Q: A glutamate on the target's helix sits amid the heavy-chain loops of an antibody Fv. The target is Cystatin J from Cyanea capillata.

Target sequence: LLPGGIRRMTDEEIQNDEILLTGVEFAVDKYNSDTNSRLIATNVISATVQVVAGFKYNALIELRPRLCVQDPKTKIATCPLRMNLPTKCSFTFLYQSWVPQKYSMLSTKCLRA

Starting Fv: VH: QVQLQESGPGLVKPSETLSLTCTVSGFSLSYYFVHWVRQAPGKGLEWLGVIIPGRGAEYNTPFTSRLTISVDTSKNQFSLKLSSVTAADTAVYYCARSQKNGLAHWGQGTLVTVSS VL: EIVLTQSPDFQSVTPKEKVTITCRASQSVSKFLHWYQQKPDQSPKLLIKHVSELASGIPSRFSGSGSGTDFTLTINSLEAEDAATYYCQQSYDDPHTFGQGTKLEIK

Structure prediction before any mutation:
């Protein structure tokens, strides 16, 4: 364990780091709230992790809008993902297991589509 | 093929230390979170903690003073030590590997009985 | 600690019928709610992760739904092999916790 070093995560780690995966949902929820958006993470393109007081993650995430439409005849809602023009955001967030609000957002940088 | 197998003594005396080993194959301990879960006879499942590759372990709060989870990546093994055991620690102990948060792979479990 | 309360504790069910098991969380667990099946003397088996995502190899008669604090596991046409104890589990917050279990028996 090497505290203070920033380490690039492998694709296998990204798919299975439970703290990162929960943190991505936190970051997307906060971004949606802050910008009045309804985006869903469709891919974690790359990520780093740094052991500090807790774990500091930076994740580059592909986001796509989920638009829900209700068929007026059937009253059944469908919520397809929009596959064109994804938004890419770099989120930096901190996880501290001993703090009641375990996740905190440190920075958000989104690339214009 | 992902496999996990628990091993250790089936009987432990009160106040002593329970020691278990989980031997794994088909995946690298460097990339996956691995959990310990136990089940007292006739009872439900209780999460004990998780080893986080390269970053140590996290424990269920009541166990923080008694429980140590460790890993030896060169041997494809991780270990559980629970000190100062009582009859309340009698349970089947499982190791399990997550797949995107779900515990998709479980060992067969090993019963540990705490008895004088 | 997030407490998960399942209902019912026990149910005796006729084959081919629909079975519904509920799980209520003491606070929101977002989508981090998973379901397991455990048969006597066996390890738990993951059925559903993230509320509604079927695990590999699980028959389509199993489904999950819900959000936030209220979740449901449904077995649409019960098979004899589905006799087991079912657990919900949250992985949203530490400690991870399981419901108390629901035992299904076949009439």
């Amino acid at each position: 364990l090497l505290p203070g070093g920033i380490r690039r995560m492998t694709d296998e780690e990204i798919q299975n780091d439970e703290i990162l995966l929960t943190g991505v949902e936190f970051a997307v929820d906060k971004y949606n709230s802050d910008t009045n958006s309804r985006l869903i993470a469709t891919n974690v393109i790359s990520a780093t992790v740094q052991v500090v007081a807790g774990f500091k993650y930076n994740a580059l995430i592909e986001l796509r809008p989920r638009l829900c439409v209700q068929d007026p005849k059937t009253k059944i809602a469908t919520c397809p993902l929009r596959m064109n023009l994804p938004t890419k955001c770099s989120f930096t967030f901190l996880y501290q297991s001993w703090v009641p609000q375990k996740y905190s957002m440190l920075s958000t940088k989104c690339l214009r589509a | 093929q992902v496999q996990l197998q628990e091993s250790g003594p089936g009987l432990v005396k009160p106040s002593e230390t329970l020691s278990l080993t989980c031997t794994v194959s088909g995946f690298s301990l460097s990339y996956y979170f691995v959990h310990w879960v136990r089940q007292a006879p006739g009872k439900g499942l209780e999460w004990l903690g998780v080893i986080i590759p390269g970053r140590g372990a996290e424990y269920n709060t009541p166990f923080t003073s008694r429980l140590t989870i460790s890993v030896d990546t060169s041997k494809n093994q991780f270990s559980l030590k629970l000190s100062s055991v009582t009859a309340a620690d009698t349970a089947v102990y499982y190791c399990a590997r997550s797949q995107k948060n779900g515990l998709a792979h479980w060992g067969q479990g090993t019963l540990v009985t705490v008895s004088s | 600690e997030i407490v998960l309360t399942q209902s019912p504790d026990f149910q005796s069910v006729t084959p081919k019928e629909k079975v519904t098991i509920t799980c209520r969380a003491s606070q929101s667990v977002s989508k981090f709610l998973h379901w397991y099946q455990q048969k006597p003397d066996q390890s738990p088996k993951l059925l559903i992760k993230h509320v509604s995502e079927l695990a590999s190899g699980i028959p389509s008669r199993f489904s999950g739904s819900g959000s936030g604090t209220d979740f449901t596991l449904t077995i649409n046409s019960l098979e004899a092999e589905d006799a087991a104890t079912y657990y919900c589990q949250q992985s949203y917050d530490d400690p991870h916790t399981f419901g108390q279990g629901t035992k299904l028996e076949i009439k």

How is that glutamate held?

A: It is target E18, hydrogen-bonded to HC H35 and HC S98 and lying against HC F33. HC and LC are the binder's heavy and light chains, each numbered sequentially. All structures and binding effects here come from computation rather than measurement.

Q: Does combining HC F33M, G54M and K100E retain, exceed or fall short of the starting binding?

A: It is predicted to fall far short. Originally HC F33 covers target D17, E18 and I19, HC G54 grazes target L1, and HC K100 hydrogen-bonds to target Q15 and N16. The variant has no reliable placement, and no single mutation can be blamed.

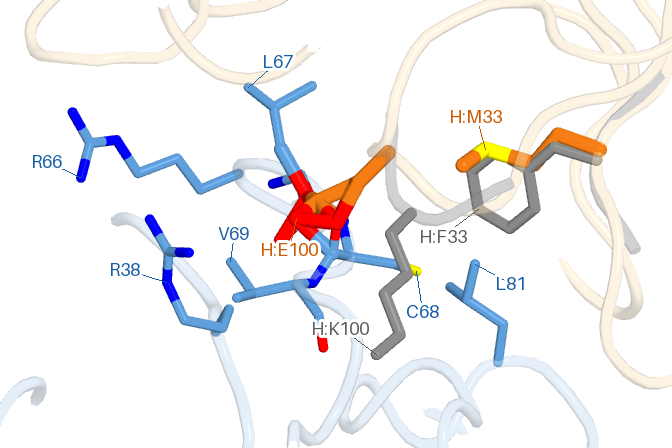
HC K100E and F33M, with the old binder overlaid on the new pose, old side chains gray, new ones orange, and target R38, R66, L67, C68, V69 and L81 blue. These views use one predicted model apiece and draw its polar contacts as dashes; the description keeps to bonds found in a majority of the models.

Q: Does HC G54R leave binding unchanged?

A: No, predicted binding drops sharply. Arginine gains a salt bridge to target E13 but approaches positively charged target R7. Hydrogen bonds shift elsewhere, with HC H35 losing target E18 and HC E58 losing target Y95. Repulsion or added bulk may unsettle the loop.

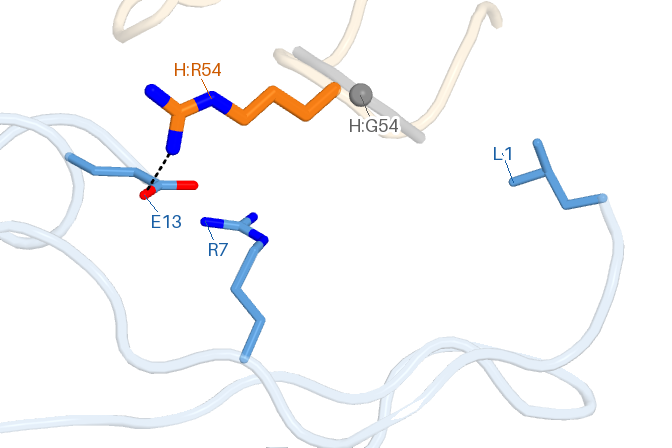
HC G54R with target L1, R7 and E13.

Q: Is LC D93Y worth pursuing for binding?

A: No, it is predicted to bind worse. Aspartate forms a salt bridge with target K102, which neutral tyrosine only brushes, so the charge pairing probably matters.

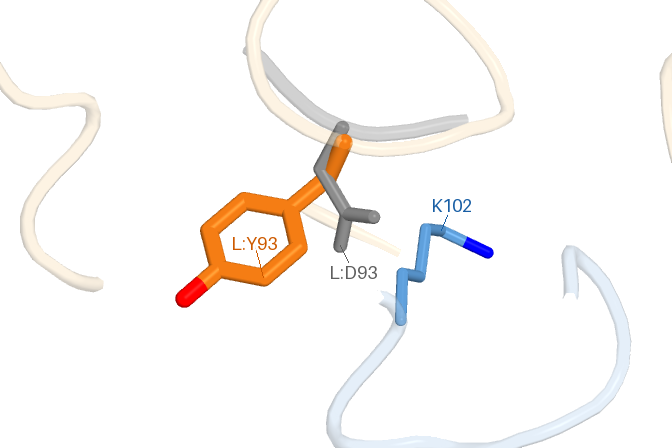
LC D93Y with target K102.

Q: Does HC H35Y match, beat or trail the start?

A: It trails in predicted binding. Tyrosine still hydrogen-bonds to target E18, but HC S98 loses its packing against that residue, as does HC Y32 against target E12. The larger ring may displace its neighbours.

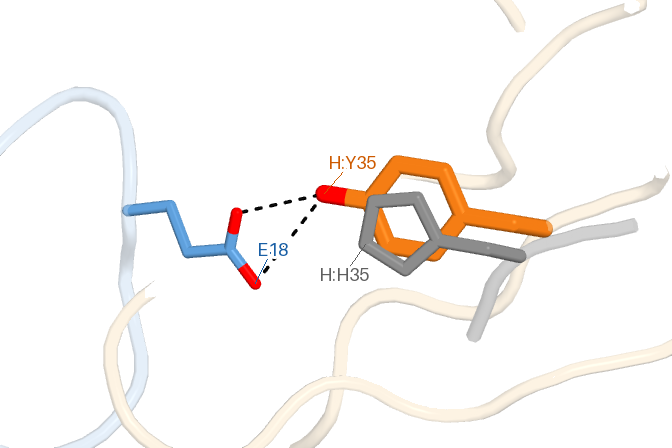
HC H35Y with target E18.

Q: Is binding the same with HC R55L?

A: No, computed binding falls steeply. Arginine makes a salt bridge to target D17, hydrogen-bonds to target Y57 and lies along target V51 and F55. Leucine cannot supply those polar interactions, and no dependable pose emerges.

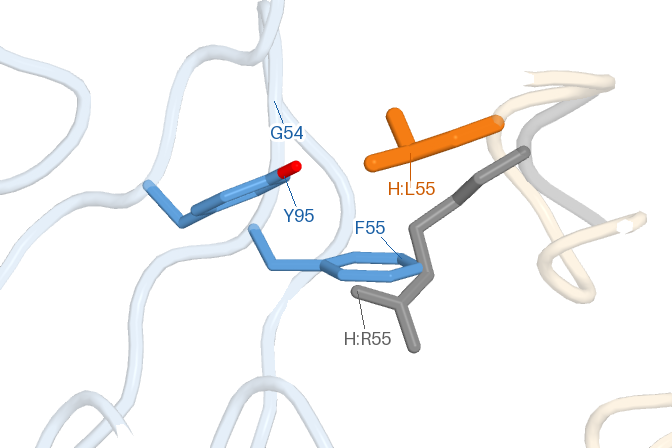
HC R55L, with the old binder overlaid on the new pose, and target G54, F55 and Y95.

Q: Is HC R55W worth taking further?

A: No, it is expected to bind far worse, and its placement is uncertain. Tryptophan offers a broad surface but no charge for target D17, suggesting that size alone cannot replace arginine.

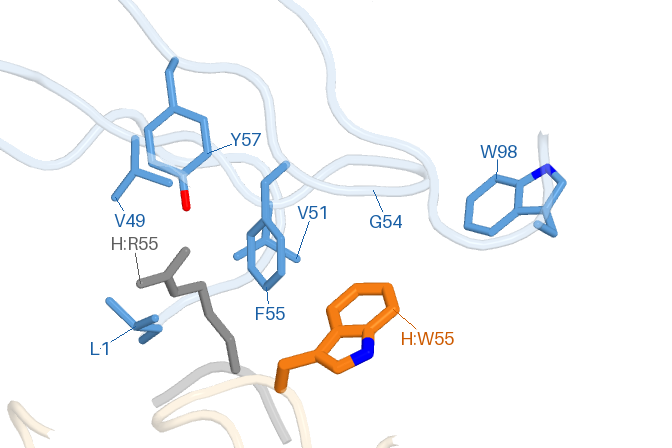
HC R55W with target V49, V51, F55, Y57 and W98.

Q: Does HC N101S retain, exceed or fall short of the starting binding?

A: It exceeds it in the predictions and becomes the current lead. Asparagine skims target E18, L21 and T22, serine skims just E18 and L21, and HC K100 stops resting against target Q15. These contacts do not explain the gain.

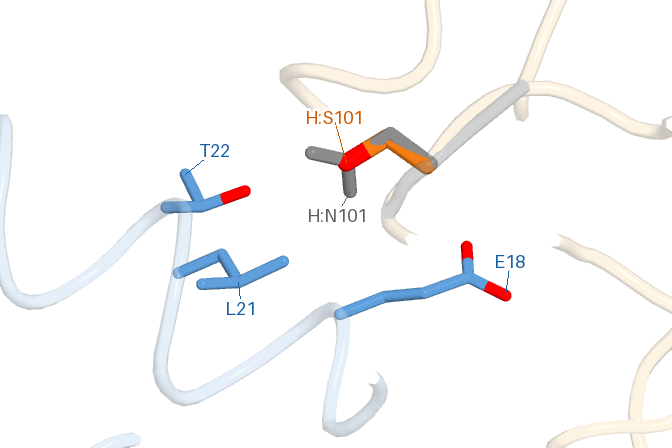
HC N101S with target E18, L21 and T22.

Q: Do HC Y32T, HC S101H and LC S30Y together leave the lead's binding unchanged?

A: No, modelled binding goes down. Histidine adds hydrogen bonds to target E18 and T22, and the new tyrosine adds one to target D29. However, threonine gives up HC Y32's hold on target E12 and N16, and HC E58 trades target Y95 for S97. The losses may outweigh the gains, but this step cannot separate the mutations.

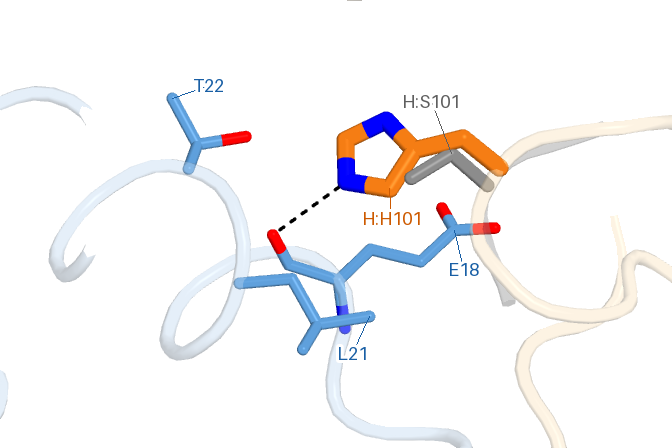
HC S101H with target E18, L21 and T22.

Q: Is HC K100N worth pursuing?

A: No, predicted binding is far worse, with no trustworthy pose. In the current lead, this lysine makes a backbone hydrogen bond to target N16, which alone does not explain why its side chain matters.

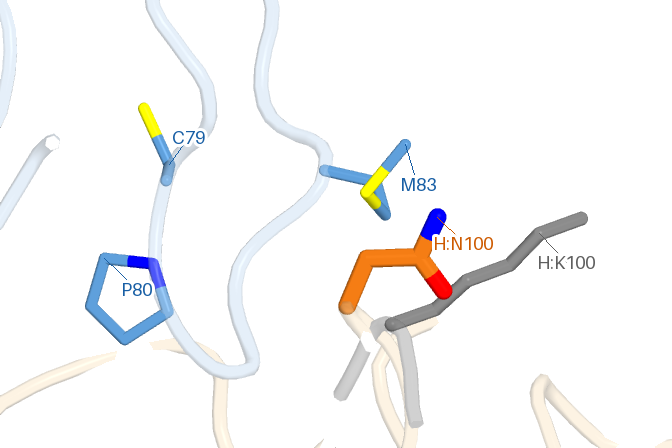
HC K100N, with the old binder overlaid on the new pose, and target C79, P80 and M83.

Q: Does HC K100L match, beat or trail the current lead?

A: It is predicted to trail by a wide margin. No convincing pose remains to support the bond to target N16. Leucine and asparagine both remove a positive charge, which may suit this acidic stretch of the target.

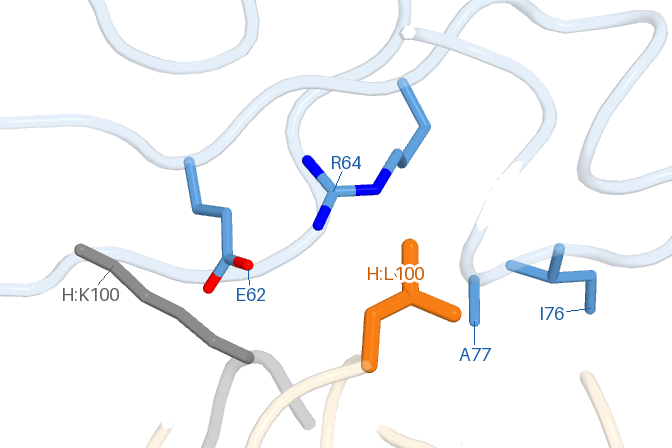
HC K100L, with the old binder overlaid on the new pose, and target E62, R64, I76 and A77.

Q: Is binding unchanged by HC E58L, HC S101R and LC D94Y together?

A: No, predicted binding goes up, and all three enter the current lead. Both acidic residues give up hydrogen bonds to target Y95. LC Y94 instead lies against target E18 and I19, hydrogen-bonds to E18 and makes a backbone hydrogen bond to target K102. HC R101 bonds to target T22 and the E18 backbone, while HC L58 makes only glancing contact. HC H35 and S98 lose their bonds to target E18. Shedding negative charge near an acidic surface may help, though no mutation is isolated here.

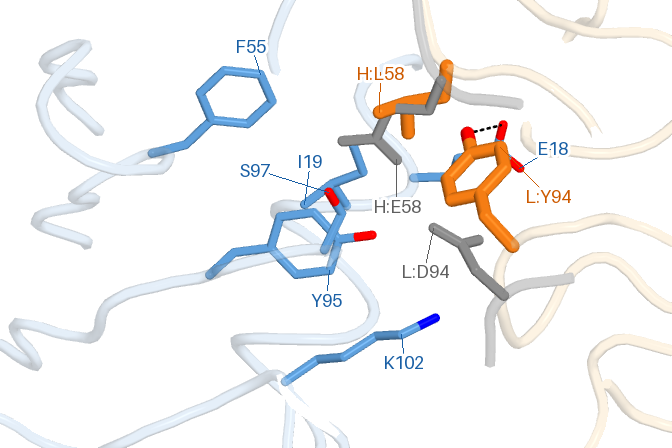
LC D94Y and HC E58L with target E18, I19, F55, Y95, S97 and K102.

Q: Is HC R101N worth keeping?

A: Yes, it is predicted to bind slightly better and becomes the current lead. The restored asparagine only grazes target E18 and L21, giving up arginine's hydrogen bonds, but HC H35 and S98 regain theirs to target E18. A smaller residue may leave room for that network.

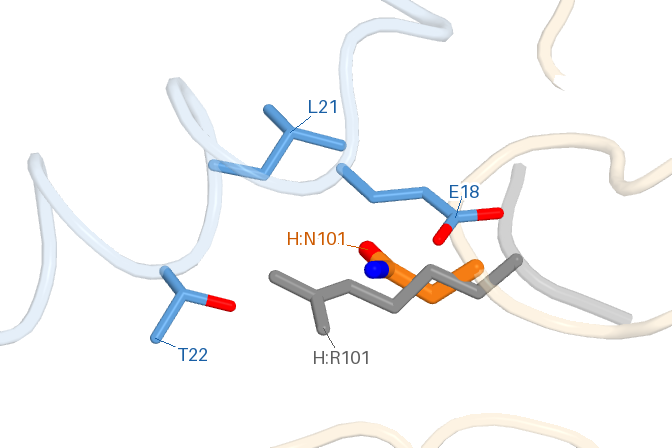
HC R101N with target E18, L21 and T22.

Q: Does HC Y32F retain, exceed or fall short of that lead's binding?

A: It falls short in the predictions. The ring still rests against target E12 and N16, but the hydrogen bond to E12 disappears with the hydroxyl. Among other shifts, HC K100 loses its backbone bond to target N16. The hydroxyl probably helps position this edge of the interface.

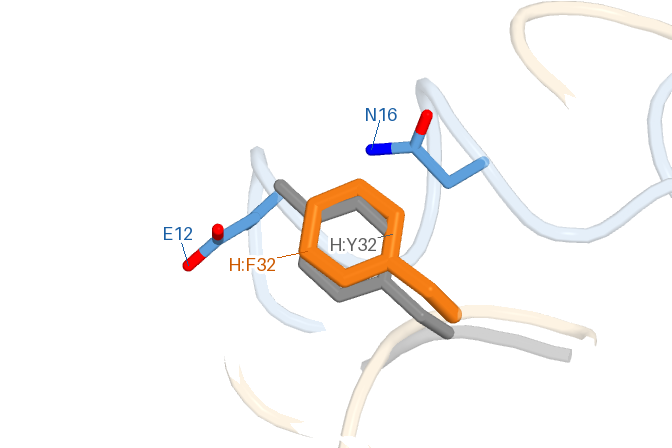
HC Y32F with target E12 and N16.

Q: Do HC Y31S, HC N101D and LC Y94P leave binding unchanged?

A: Yes, computed binding is about the same, so the lead stays. Serine keeps contact with target E12 and E13 but not T10, and aspartate settles against target E18 and L21. Proline loses tyrosine's hydrogen bonds and its contact with target I19. At target E25, a hydrogen bond from LC S30 replaces the salt bridge from LC K31. Gains and losses may cancel.

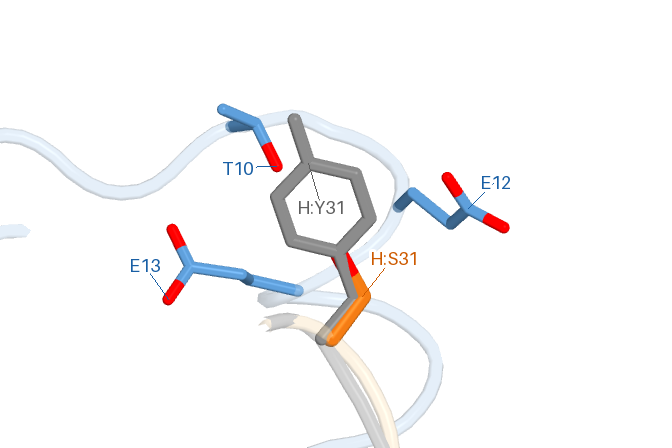
HC Y31S with target T10, E12 and E13.

Q: Is HC Y31S with HC N101D and LC Y94F worth pursuing?

A: Not for binding, which is predicted to stay about level, so the lead stands. The HC mutations make the same contacts as in the previous step. Phenylalanine keeps the contact with target I19 and the backbone bond to target K102, but cannot hydrogen-bond to target E18. Since proline fares similarly, an aromatic ring seems dispensable in this background.

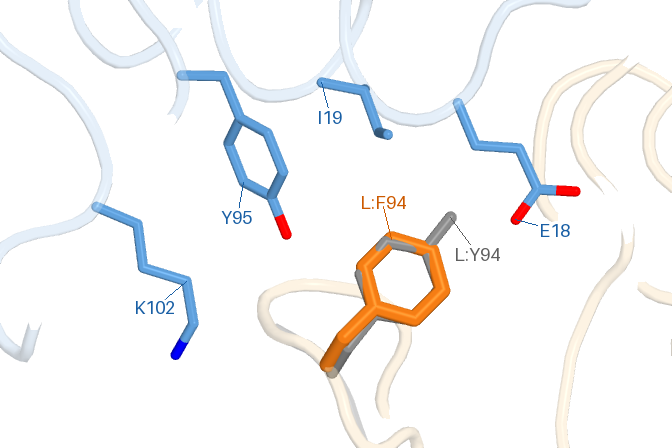
LC Y94F with target E18, I19, Y95 and K102.

Q: Which design ranks best overall?

A: The lead from the HC R101N step, predicted to bind far better than the start, with a confidently modelled interface. It differs from the start only by HC E58L and LC D94Y, so the gain belongs to that pair jointly.

Its sequence: VH: QVQLQESGPGLVKPSETLSLTCTVSGFSLSYYFVHWVRQAPGKGLEWLGVIIPGRGALYNTPFTSRLTISVDTSKNQFSLKLSSVTAADTAVYYCARSQKNGLAHWGQGTLVTVSS VL: EIVLTQSPDFQSVTPKEKVTITCRASQSVSKFLHWYQQKPDQSPKLLIKHVSELASGIPSRFSGSGSGTDFTLTINSLEAEDAATYYCQQSYDYPHTFGQGTKLEIK

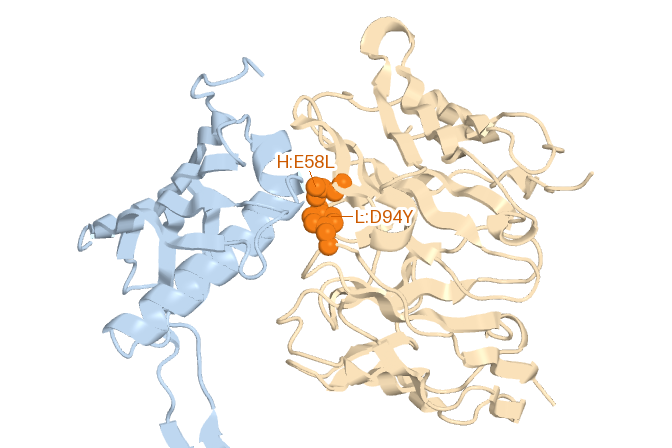
The whole final complex, target pale blue and binder pale orange, with side chains that differ from the start as orange spheres.

Q: What does this target want from a binder?

A: The predictions favor hydrogen-bond donors around target E18, including HC H35 and S98, with aromatic HC F33 alongside. They favor arginine at HC 55 for target D17 and Y57, lysine at HC 100 near target Q15 and N16, tyrosine at HC 32 for target E12, and aspartate at LC 93 for target K102. Leucine at HC 58 with tyrosine at LC 94 is preferred to the acidic pair, while HC 101 accepts small polar residues. They argue against extra bulk at HC 35, arginine at HC 54, losing the HC Y32 hydroxyl, or removing the charge at HC 55, HC 100 or LC 93.